# Mutating a nanobody against UPF0125 protein CMF25_04780

The starting design is a 117-residue nanobody that sits across several strands and adjoining loops of its target, UPF0125 protein CMF25_04780 from Gammaproteobacteria. All structures here, and all gains, losses and ties in binding, are computed rather than measured.

Target: MMKIEVVYALPDEQTLLSVEVPEKCSVLDGVKMSGILERYPELDGEALSVGIFSQAVRKPEDAWLNEGDRIEIYRPLIKDPKAERKKRAAAKAKEAESKAKSDD

Starting nanobody: QVQLVESGGGLVQPGGSLRLSCAASRSVEDLLSVGWYRQAPGKERESVASHLRYARPYYADSVKGRFTISRDNAKNTVYLQMNSLKPEDTAVYYCTTLARGSFEPSWGQGTQVTVSS

In silico complex, binder last:
């Protein structure tokens, strides 16, 4: 197991996650294992724009992680930013509702 | 096509400080990520610091607490403040940037930092 970080940042919000991954782990699998995609519905695992230490990763499914890497997730181009913010707010509300029910 | 020019390198004693500058040919506000790499003779180039826009900066463990990356949007410049310098920090330091929509990073020509008594 090795330790890596995944970061996604917006002008008013940043999420930086530490995750332990297998010694042989793709950049894409590292992003998926971090849980960050579930937090940000605007991020599409099939069309991620990512890099490591300011260097873009062209095919995240085919690039390998090293100990201590930080994966940077770049904001996607969004044709309707208002609609995307609404989707994220709805996803957060649904997640909170599901958590409250399961605590019962 | 971002042109980058590094400056601020030099000879400094152990424990000293230097501030590296990286002047960019276009607005640093438009850059997704900026970073500093270094390469000592006979070694592979390694990341030193990286700053994704809006995120907390990344630092290599060997420089954590001693180096600080920053951006100055008014001057279109990226900085690396290096404090408590050690001989093992001796290297050519390179600035790099990644613009939105590009898979090719821009690199400067490098600036030499030598830490020696």
């Amino acid at each position: 197991m090795m330790k890596i970080e995944v970061v996604y940042a917006l002008p008013d919000e940043q999420t930086l996650l530490s995750v332990e991954v297998p010694e042989k782990c793709s950049v894409l699998d590292g992003v998926k294992m971090s849980g960050i995609l579930e937090r940000y519905p605007e991020l599409d695992g099939e069309a991620l724009s990512v890099g490591i230490f300011s260097q873009a990763v062209r095919k995240p499914e085919d690039a390998w992680l090293n100990e201590g890497d930080r994966i940077e997730i770049y904001r996607p181009l969004i044709k309707d930013p208002k609609a995307e913010r609404k989707k994220r707010a709805a996803a957060k509300a649904k997640e909170a509702e599901s958590k409250a029910k399961s605590d019962d | 096509q971002v042109q980058l020019v590094e400056s601020g390198g030099g000879l400094v004693q152990p424990g000293g400080s230097l501030r590296l500058s990286c002047a960019a040919s276009r607005s640093v506000e438009d850059l997704l990520s900026v970073g500093w790499y270094r390469q000592a003779p006979g070694k592979e180039r390694e990341s030193v610091a990286s700053h994704l826009r809006y995120a907390r900066p990344y630092y290599a463990d060997s420089v954590k607490g001693r180096f600080t990356i920053s951006r100055d949007n008014a001057k279109n410049t990226v900085y690396l403040q290096m404090n408590s310098l050690k001989p093992e920090d001796t290297a050519v330091y390179y600035c790099t940037t990644l613009a939105r929509g590009s898979f090719e990073p821009s690199w400067g020509q490098g600036t030499q930092v030598t830490v020696s008594s």

Numbering is sequential along each chain, not by an antibody scheme. CDR1 meets the target's Ser54, Glu72 and Tyr74. CDR2 stretches from target Phe53 and Arg70 across to Val7 and Pro11, while CDR3 reaches target Gln55, Ala56, Arg58 and Leu77. Framework residues help cover target Phe53 and Gln55.

Every mutation is in the nanobody, and each trial is compared with the baseline, meaning the best design so far.

## Trial 1: Ser34 and Trp58

We start with serine in place of Val34, whose backbone hydrogen-bonds to target Ser54, and tryptophan in place of Tyr58, which rests against target Phe53 and Arg70. The variant's predicted affinity increases, and it becomes the baseline. Both positions keep their partners. The larger indole may cover the aromatic ring and arginine better, though Ser34 could also contribute.

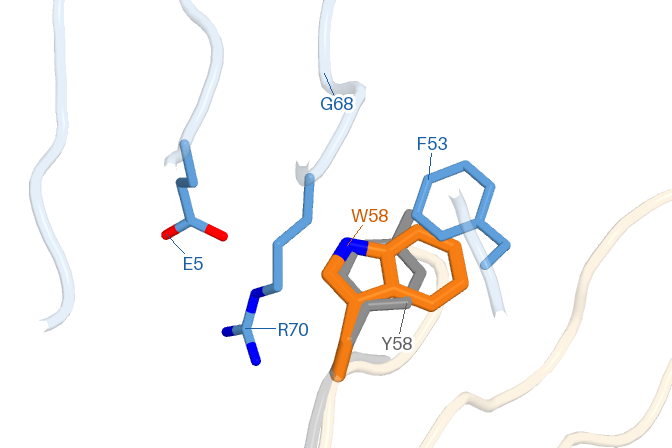
Tryptophan in place of Tyr58 near target Phe53 and Arg70, with the old side chain gray, the new one orange and target residues blue. Throughout, dashed lines are the polar contacts of just the one model drawn; the text goes by what most predictions agree on, which may be fewer bonds.

## Trial 2: Val55 and Tyr103

Valine goes in place of Ala55, which grazes target Val7, Ala9 and Gln14, and tyrosine in place of Phe103, which lies against target Arg58. With these mutations, binding would probably be severely compromised. No reliable bound arrangement emerges. Both add bulk, so crowding is possible, but the cause is unresolved.

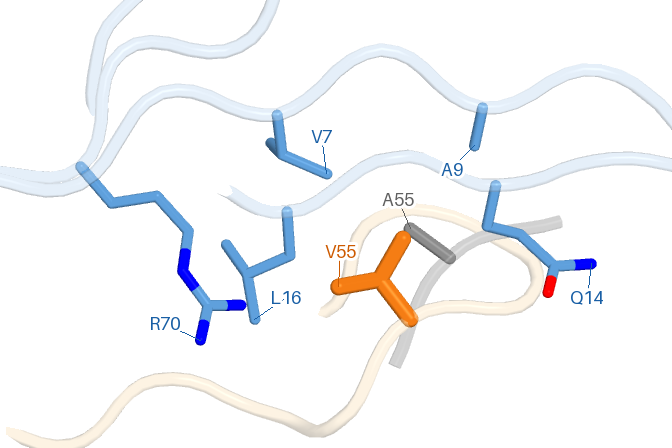
Valine in place of Ala55 near target Val7, Ala9 and Gln14.

## Trial 3: Tyr33 and Pro50

Here we have tyrosine in place of Ser33 and proline in place of Ser50. Both serines hydrogen-bond to target Ser54 and Glu72, and Ser50 also touches target Phe53. The pair shifts predicted binding sharply for the worse, leaving the pose uncertain. Tyrosine may overfill this polar spot, and proline may distort the nanobody's strand.

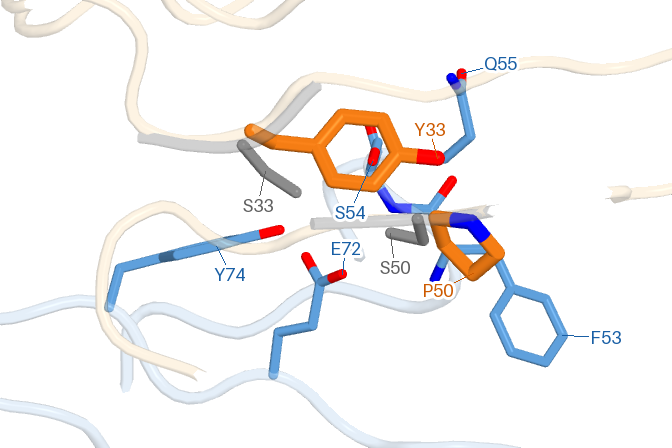
Tyrosine in place of Ser33 and proline in place of Ser50, overlaid on the baseline pose near target Phe53, Ser54 and Glu72.

## Trial 4: Leu56 and Tyr58

Leucine goes in place of Arg56, whose backbone bonds to target Gln14 and Arg70, and tyrosine in place of Trp58, over target Phe53 and Arg70. Versus the baseline, this is probably the weaker binder. Leu56 keeps the backbone bonds and leans on target Gln14, while Tyr58 keeps the same partners. That fits a preference for tryptophan at 58, without isolating it.

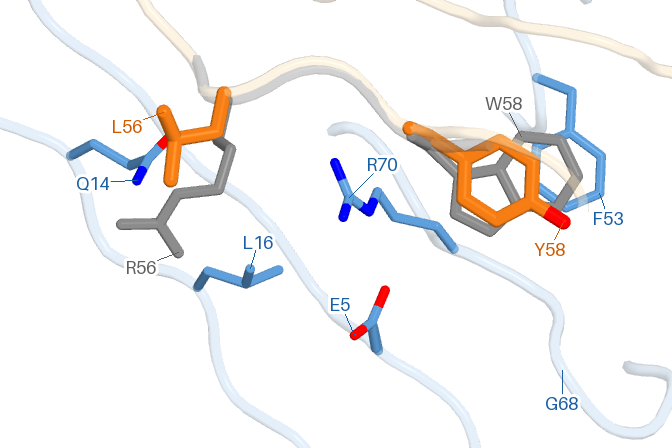
Leucine in place of Arg56 and tyrosine in place of Trp58 near target Gln14, Phe53 and Arg70.

## Trial 5: Asn32 and Asn34

Asparagine goes in place of both Leu32, which touches target Tyr74, and Ser34, whose backbone bonds to target Ser54. Predicted affinity increases, so both mutations join the baseline. Their own contacts persist, while the nanobody's Tyr54 and Arg100 now settle against target Arg75. A small loop adjustment may explain the gain, even though it also brings the nanobody's Arg53 near that like charge.

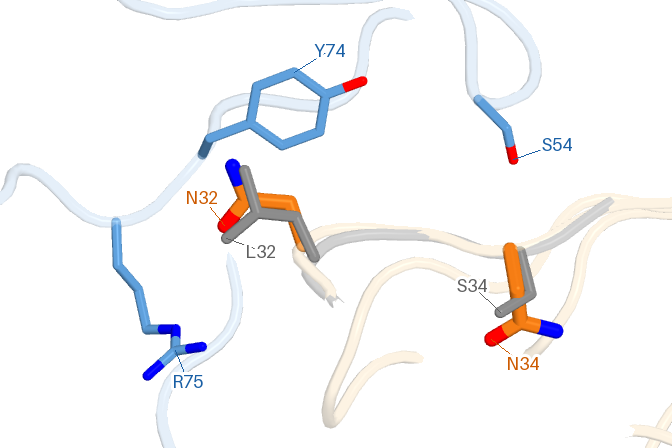
Asparagine in place of Leu32 and Ser34 near target Ser54, Tyr74 and Arg75.

## Trial 6: Lys51 and Asn105

This trial puts lysine in place of His51, which brushes target Ser54, and asparagine in place of Pro105, which sits against target Gln55. Binding would probably be improved, and both are carried forward.

Lys51 stays marginal. Asn105 keeps the Gln55 contact and hydrogen-bonds to the target backbone at Ser54 and Ala56. Nearby, the nanobody's Tyr37 takes over from Thr96 in bonding to target Gln55, and Phe103 loosens its hold on target Ala56 and Arg58. Asparagine can donate hydrogen bonds where proline cannot, a plausible explanation, though it is never tested alone.

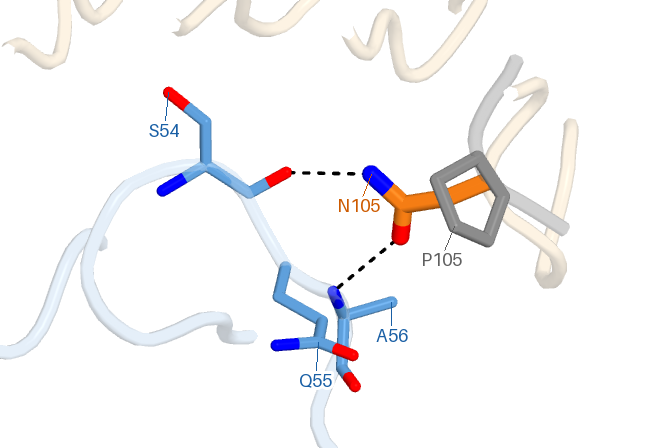
Asparagine in place of Pro105 near target Ser54, Gln55 and Ala56.

## Trial 7: Tyr52 and Glu101

Tyrosine goes in place of Leu52, which nestles against target Val7, Glu72 and Tyr74, and glutamate in place of Gly101, which skims target Leu77. Together they shift predicted binding unfavorably.

Tyr52 spreads onto target Tyr8, Ala9 and Ile73, bonding to the backbone of Ala9 and Ile73, while Glu101 stays peripheral. However, the nanobody's Tyr54 leaves target Arg75, and other contacts rearrange around target Gln55. The ring may win its contacts by displacing its neighbors.

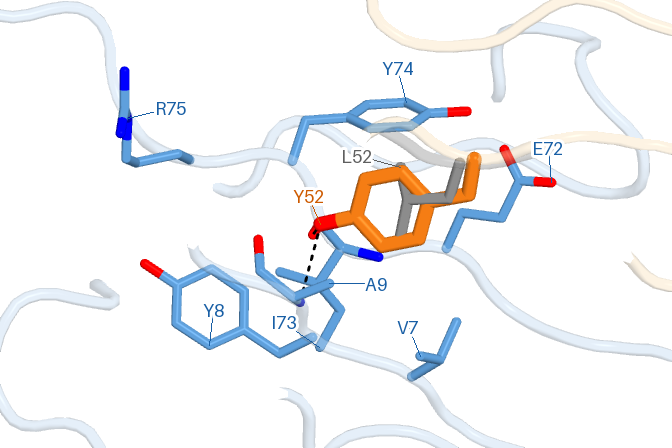
Tyrosine in place of Leu52 near target Val7, Ala9, Glu72, Ile73 and Tyr74.

## Trial 8: His35 and Leu101

We try histidine in place of Gly35 and leucine in place of Gly101. These glycines only just reach target Ser54 and Leu77, respectively. The variant is probably a much weaker binder than the baseline, and it finds no dependable pose. Position 35 sits amid the residues gripping target Phe53 and Ser54, so a ring may not fit.

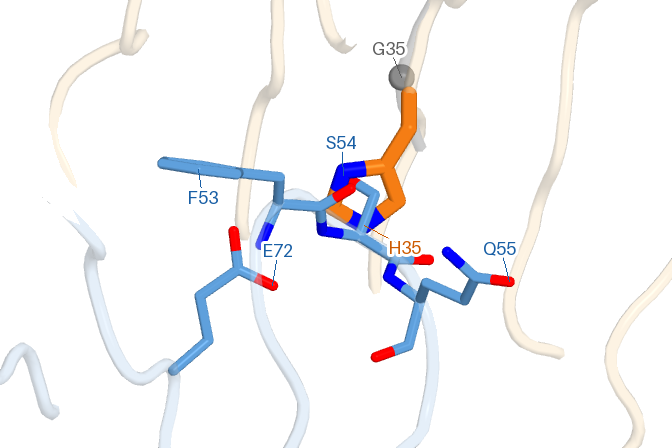
Histidine in place of Gly35, overlaid on the baseline pose near target Phe53, Ser54 and Gln55.

## Trial 9: Gln54 and Ile58

Glutamine goes in place of Tyr54, which spans target Ala9, Leu10, Pro11 and Arg75, and isoleucine in place of Trp58, over target Phe53 and Arg70. Predicted affinity decreases steeply. Gln54 retains only target Pro11, adding a bond to its backbone. Ile58 keeps its partners with a smaller surface, and the nanobody's Arg56 ends up near the like-charged target Arg70. Losing aromatic coverage at both sites is a likely cost.

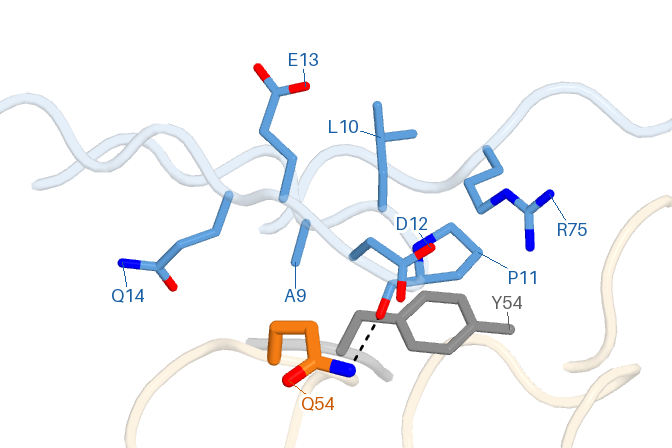
Glutamine in place of Tyr54 near target Ala9, Leu10, Pro11 and Arg75.

## Trial 10: Gly32 and Tyr50

Here glycine goes in place of Asn32, beside target Tyr74, and tyrosine in place of Ser50, which meets target Phe53, Ser54 and Glu72. Binding would probably be badly compromised. The complex cannot be modelled convincingly. Tyrosine may be too large for the serine's slot, and glycine may loosen CDR1.

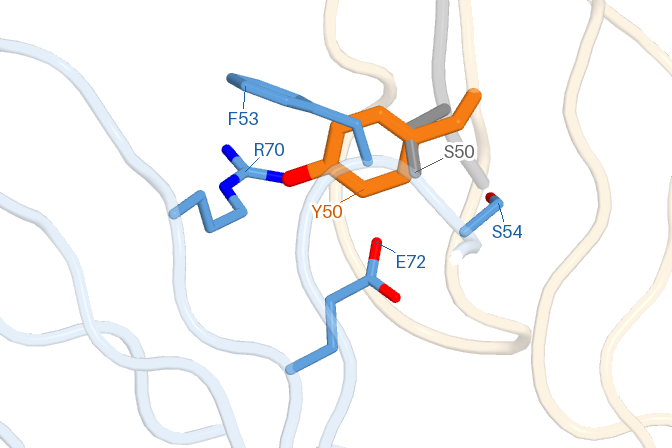
Tyrosine in place of Ser50 near target Phe53, Ser54 and Glu72.

## Trial 11: Val50 and Glu101

Now it is valine in place of Ser50, at that same site, with glutamate in place of Gly101, near target Leu77. The pair leaves predicted binding about where it was, and the baseline stays.

Val50 touches target Phe53 but gives up serine's hydrogen bonds. Glu101 remains peripheral, and the nanobody's Phe103 picks up target Ser49 and Ala56. Compact size may therefore matter more than the hydroxyl at 50. Glu101 looks tolerable, which points toward Tyr52 as the problem in trial 7.

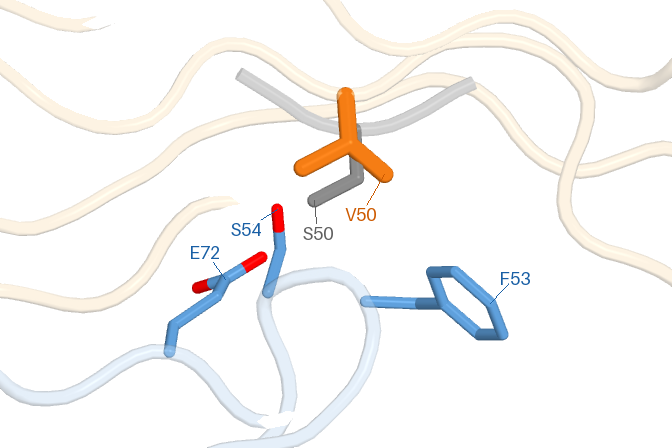
Valine in place of Ser50 near target Phe53, Ser54 and Glu72.

## Trial 12: Arg50 and Met105

Arginine goes in place of Ser50, next to target Phe53, Ser54 and Glu72, and methionine in place of Asn105, which bonds to the target backbone at Ser54 and Ala56. This is probably a far weaker binder than the baseline, with no credible docked structure. Arginine could pair with target Glu72 in principle but likely lacks room, and methionine has no amide for hydrogen bonding.

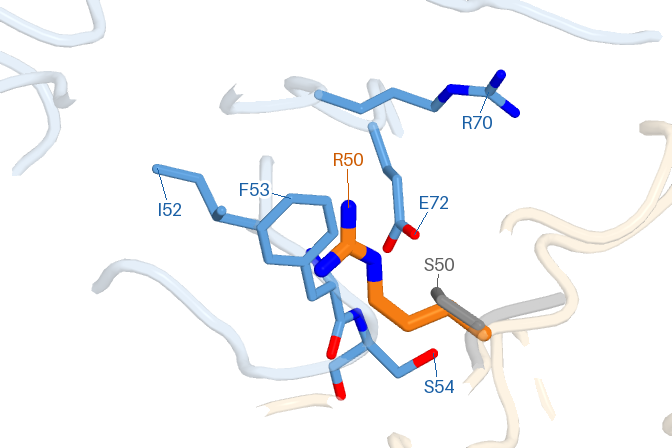
Arginine in place of Ser50, overlaid on the baseline pose near target Phe53, Ser54 and Glu72.

## Trial 13: Met54 and Val100

Methionine goes in place of Tyr54, which bridges target Ala9, Leu10, Pro11 and Arg75, and valine in place of Arg100. That arginine lies along target Arg75 and Leu77 and bonds to the target backbone at Arg75 and Pro76. Predicted affinity drops heavily. Met54 keeps its partners except Arg75, and Val100 merely grazes Leu77. Releasing this target loop apparently costs more than removing the charge repulsion saves.

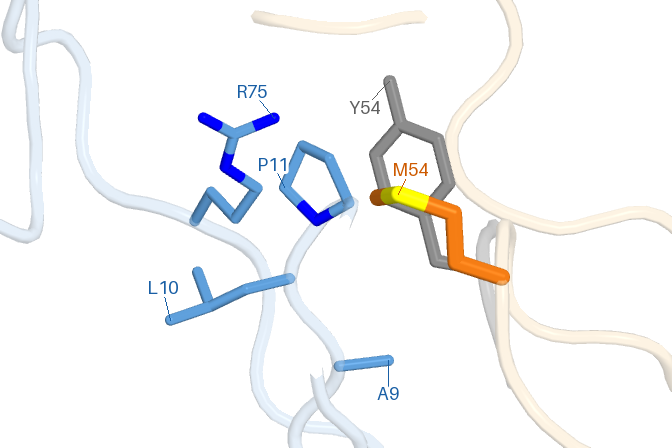
Methionine in place of Tyr54 near target Ala9, Leu10, Pro11 and Arg75.

## Trial 14: Tyr52 and Met105

This pairs tyrosine in place of Leu52, against target Val7, Glu72 and Tyr74, with methionine in place of Asn105, against target Ser54, Gln55 and Ala56. Binding would probably be greatly compromised, and the nanobody's placement becomes unclear. Tyr52 still gave a pose in trial 7, so losing Asn105's bonds may deepen the damage.

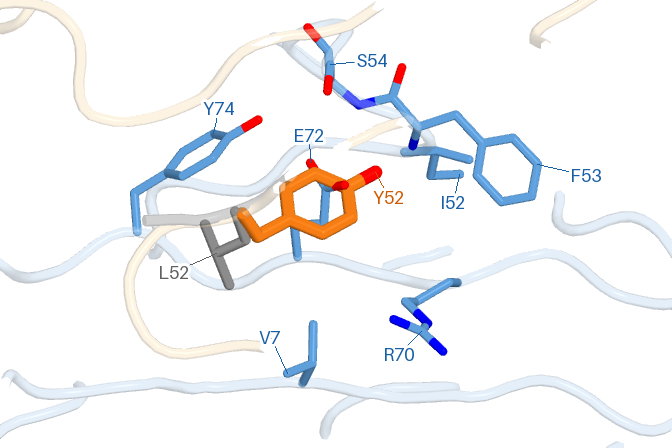
Tyrosine in place of Leu52, overlaid on the baseline pose near target Val7, Glu72 and Tyr74.

## Trial 15: Phe52 and Tyr103

Phenylalanine goes in place of Leu52, at that same patch, and tyrosine in place of Phe103, now only brushing target Ala56 and Arg58. These shift predicted binding very unfavorably. Phe52 adds target Ala9 and Tyr103 stays marginal, but the nanobody's Tyr54 and Arg100 both lose hold of target Arg75. As in trial 7, a ring at 52 may be displacing its neighbors, although Tyr103 could share the blame.

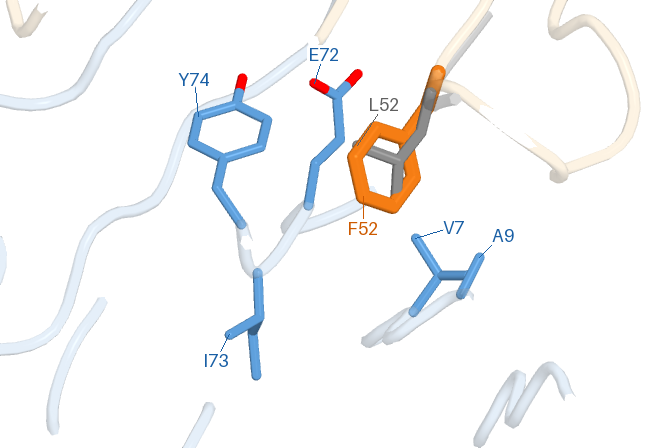
Phenylalanine in place of Leu52 near target Val7, Ala9, Glu72 and Tyr74.

## Trial 16: Asn35 and Thr56

Asparagine goes in place of Gly35, just within reach of target Ser54, and threonine in place of Arg56, whose backbone bonds to target Gln14. Versus the baseline, this is probably a much weaker binder.

Asn35 touches target Phe53, and Thr56 adds bonds to target Gln14 and Arg70. Meanwhile, the nanobody's Ser50 loses its bonds to target Ser54, and Asn105 its bond to target Ala56. A side chain at 35 may wedge this region apart.

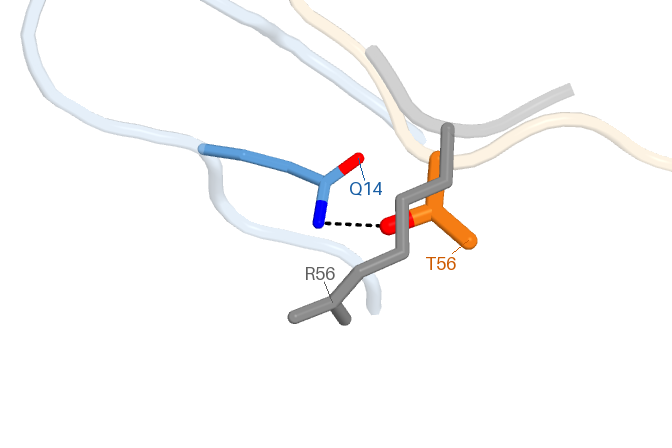
Threonine in place of Arg56 near target Gln14.

## Trial 17: Leu54 and Ala100

Leucine goes in place of Tyr54, which covers target Ala9, Leu10, Pro11 and Arg75, and alanine in place of Arg100, which holds the target loop from Arg75 to Leu77. Predicted affinity decreases greatly. Leu54 keeps all but Arg75, and Ala100 makes no lasting contact. As in trial 13, losing that loop is the likely cause, with neither mutation isolated.

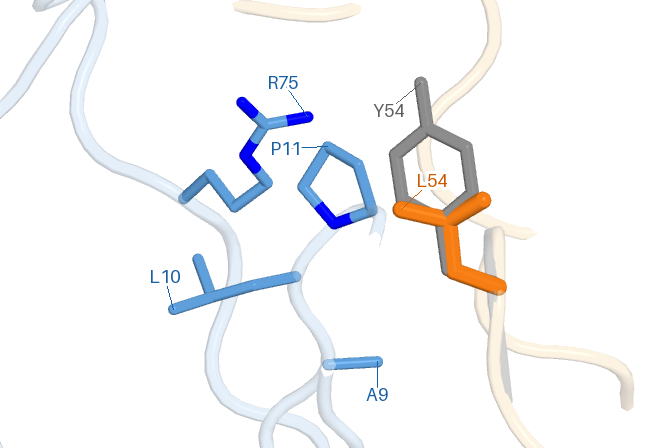
Leucine in place of Tyr54 near target Ala9, Leu10, Pro11 and Arg75.

## The overall best design

The trial 6 design comes out on top, carrying Asn32, Asn34, Lys51, Trp58 and Asn105. It is predicted to bind far better than the start, with a confidently modelled interface.

Final nanobody: QVQLVESGGGLVQPGGSLRLSCAASRSVEDLNSNGWYRQAPGKERESVASKLRYARPWYADSVKGRFTISRDNAKNTVYLQMNSLKPEDTAVYYCTTLARGSFENSWGQGTQVTVSS

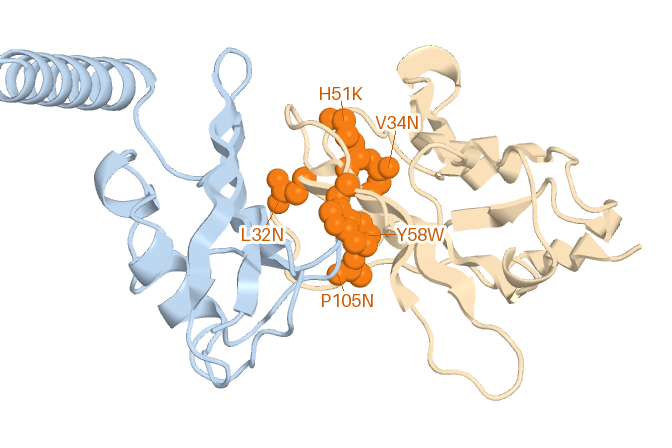
The whole final complex, with the target pale blue, the nanobody pale orange and side chains differing from the start as orange spheres.

## What this target wants

Since the mutations come in pairs, single-position preferences are inferences. Around target Phe53, Ser54 and Glu72, the predictions favor small nanobody residues: serine at 33, glycine at 35, and serine or valine at 50. They favor asparagine at 32 and 34, and at 105, where it can bond to the exposed target backbone. The framework's Tyr37, Ser47 and Trp107 complete the cover over target Phe53 and Gln55.

Farther out, the predictions favor large side chains: Trp58 over target Phe53 and Arg70, Tyr54 bridging target Pro11 and Arg75, and Arg100 along target Arg75 to Leu77, despite the like charge. Leucine suits position 52, against target Val7, Glu72 and Tyr74.

They argue against bulk at 33, 35 and 50, proline at 50, aromatics at 52 and methionine at 105. They also discourage new local contacts that cost the nanobody its hold on target Ser54 or Arg75.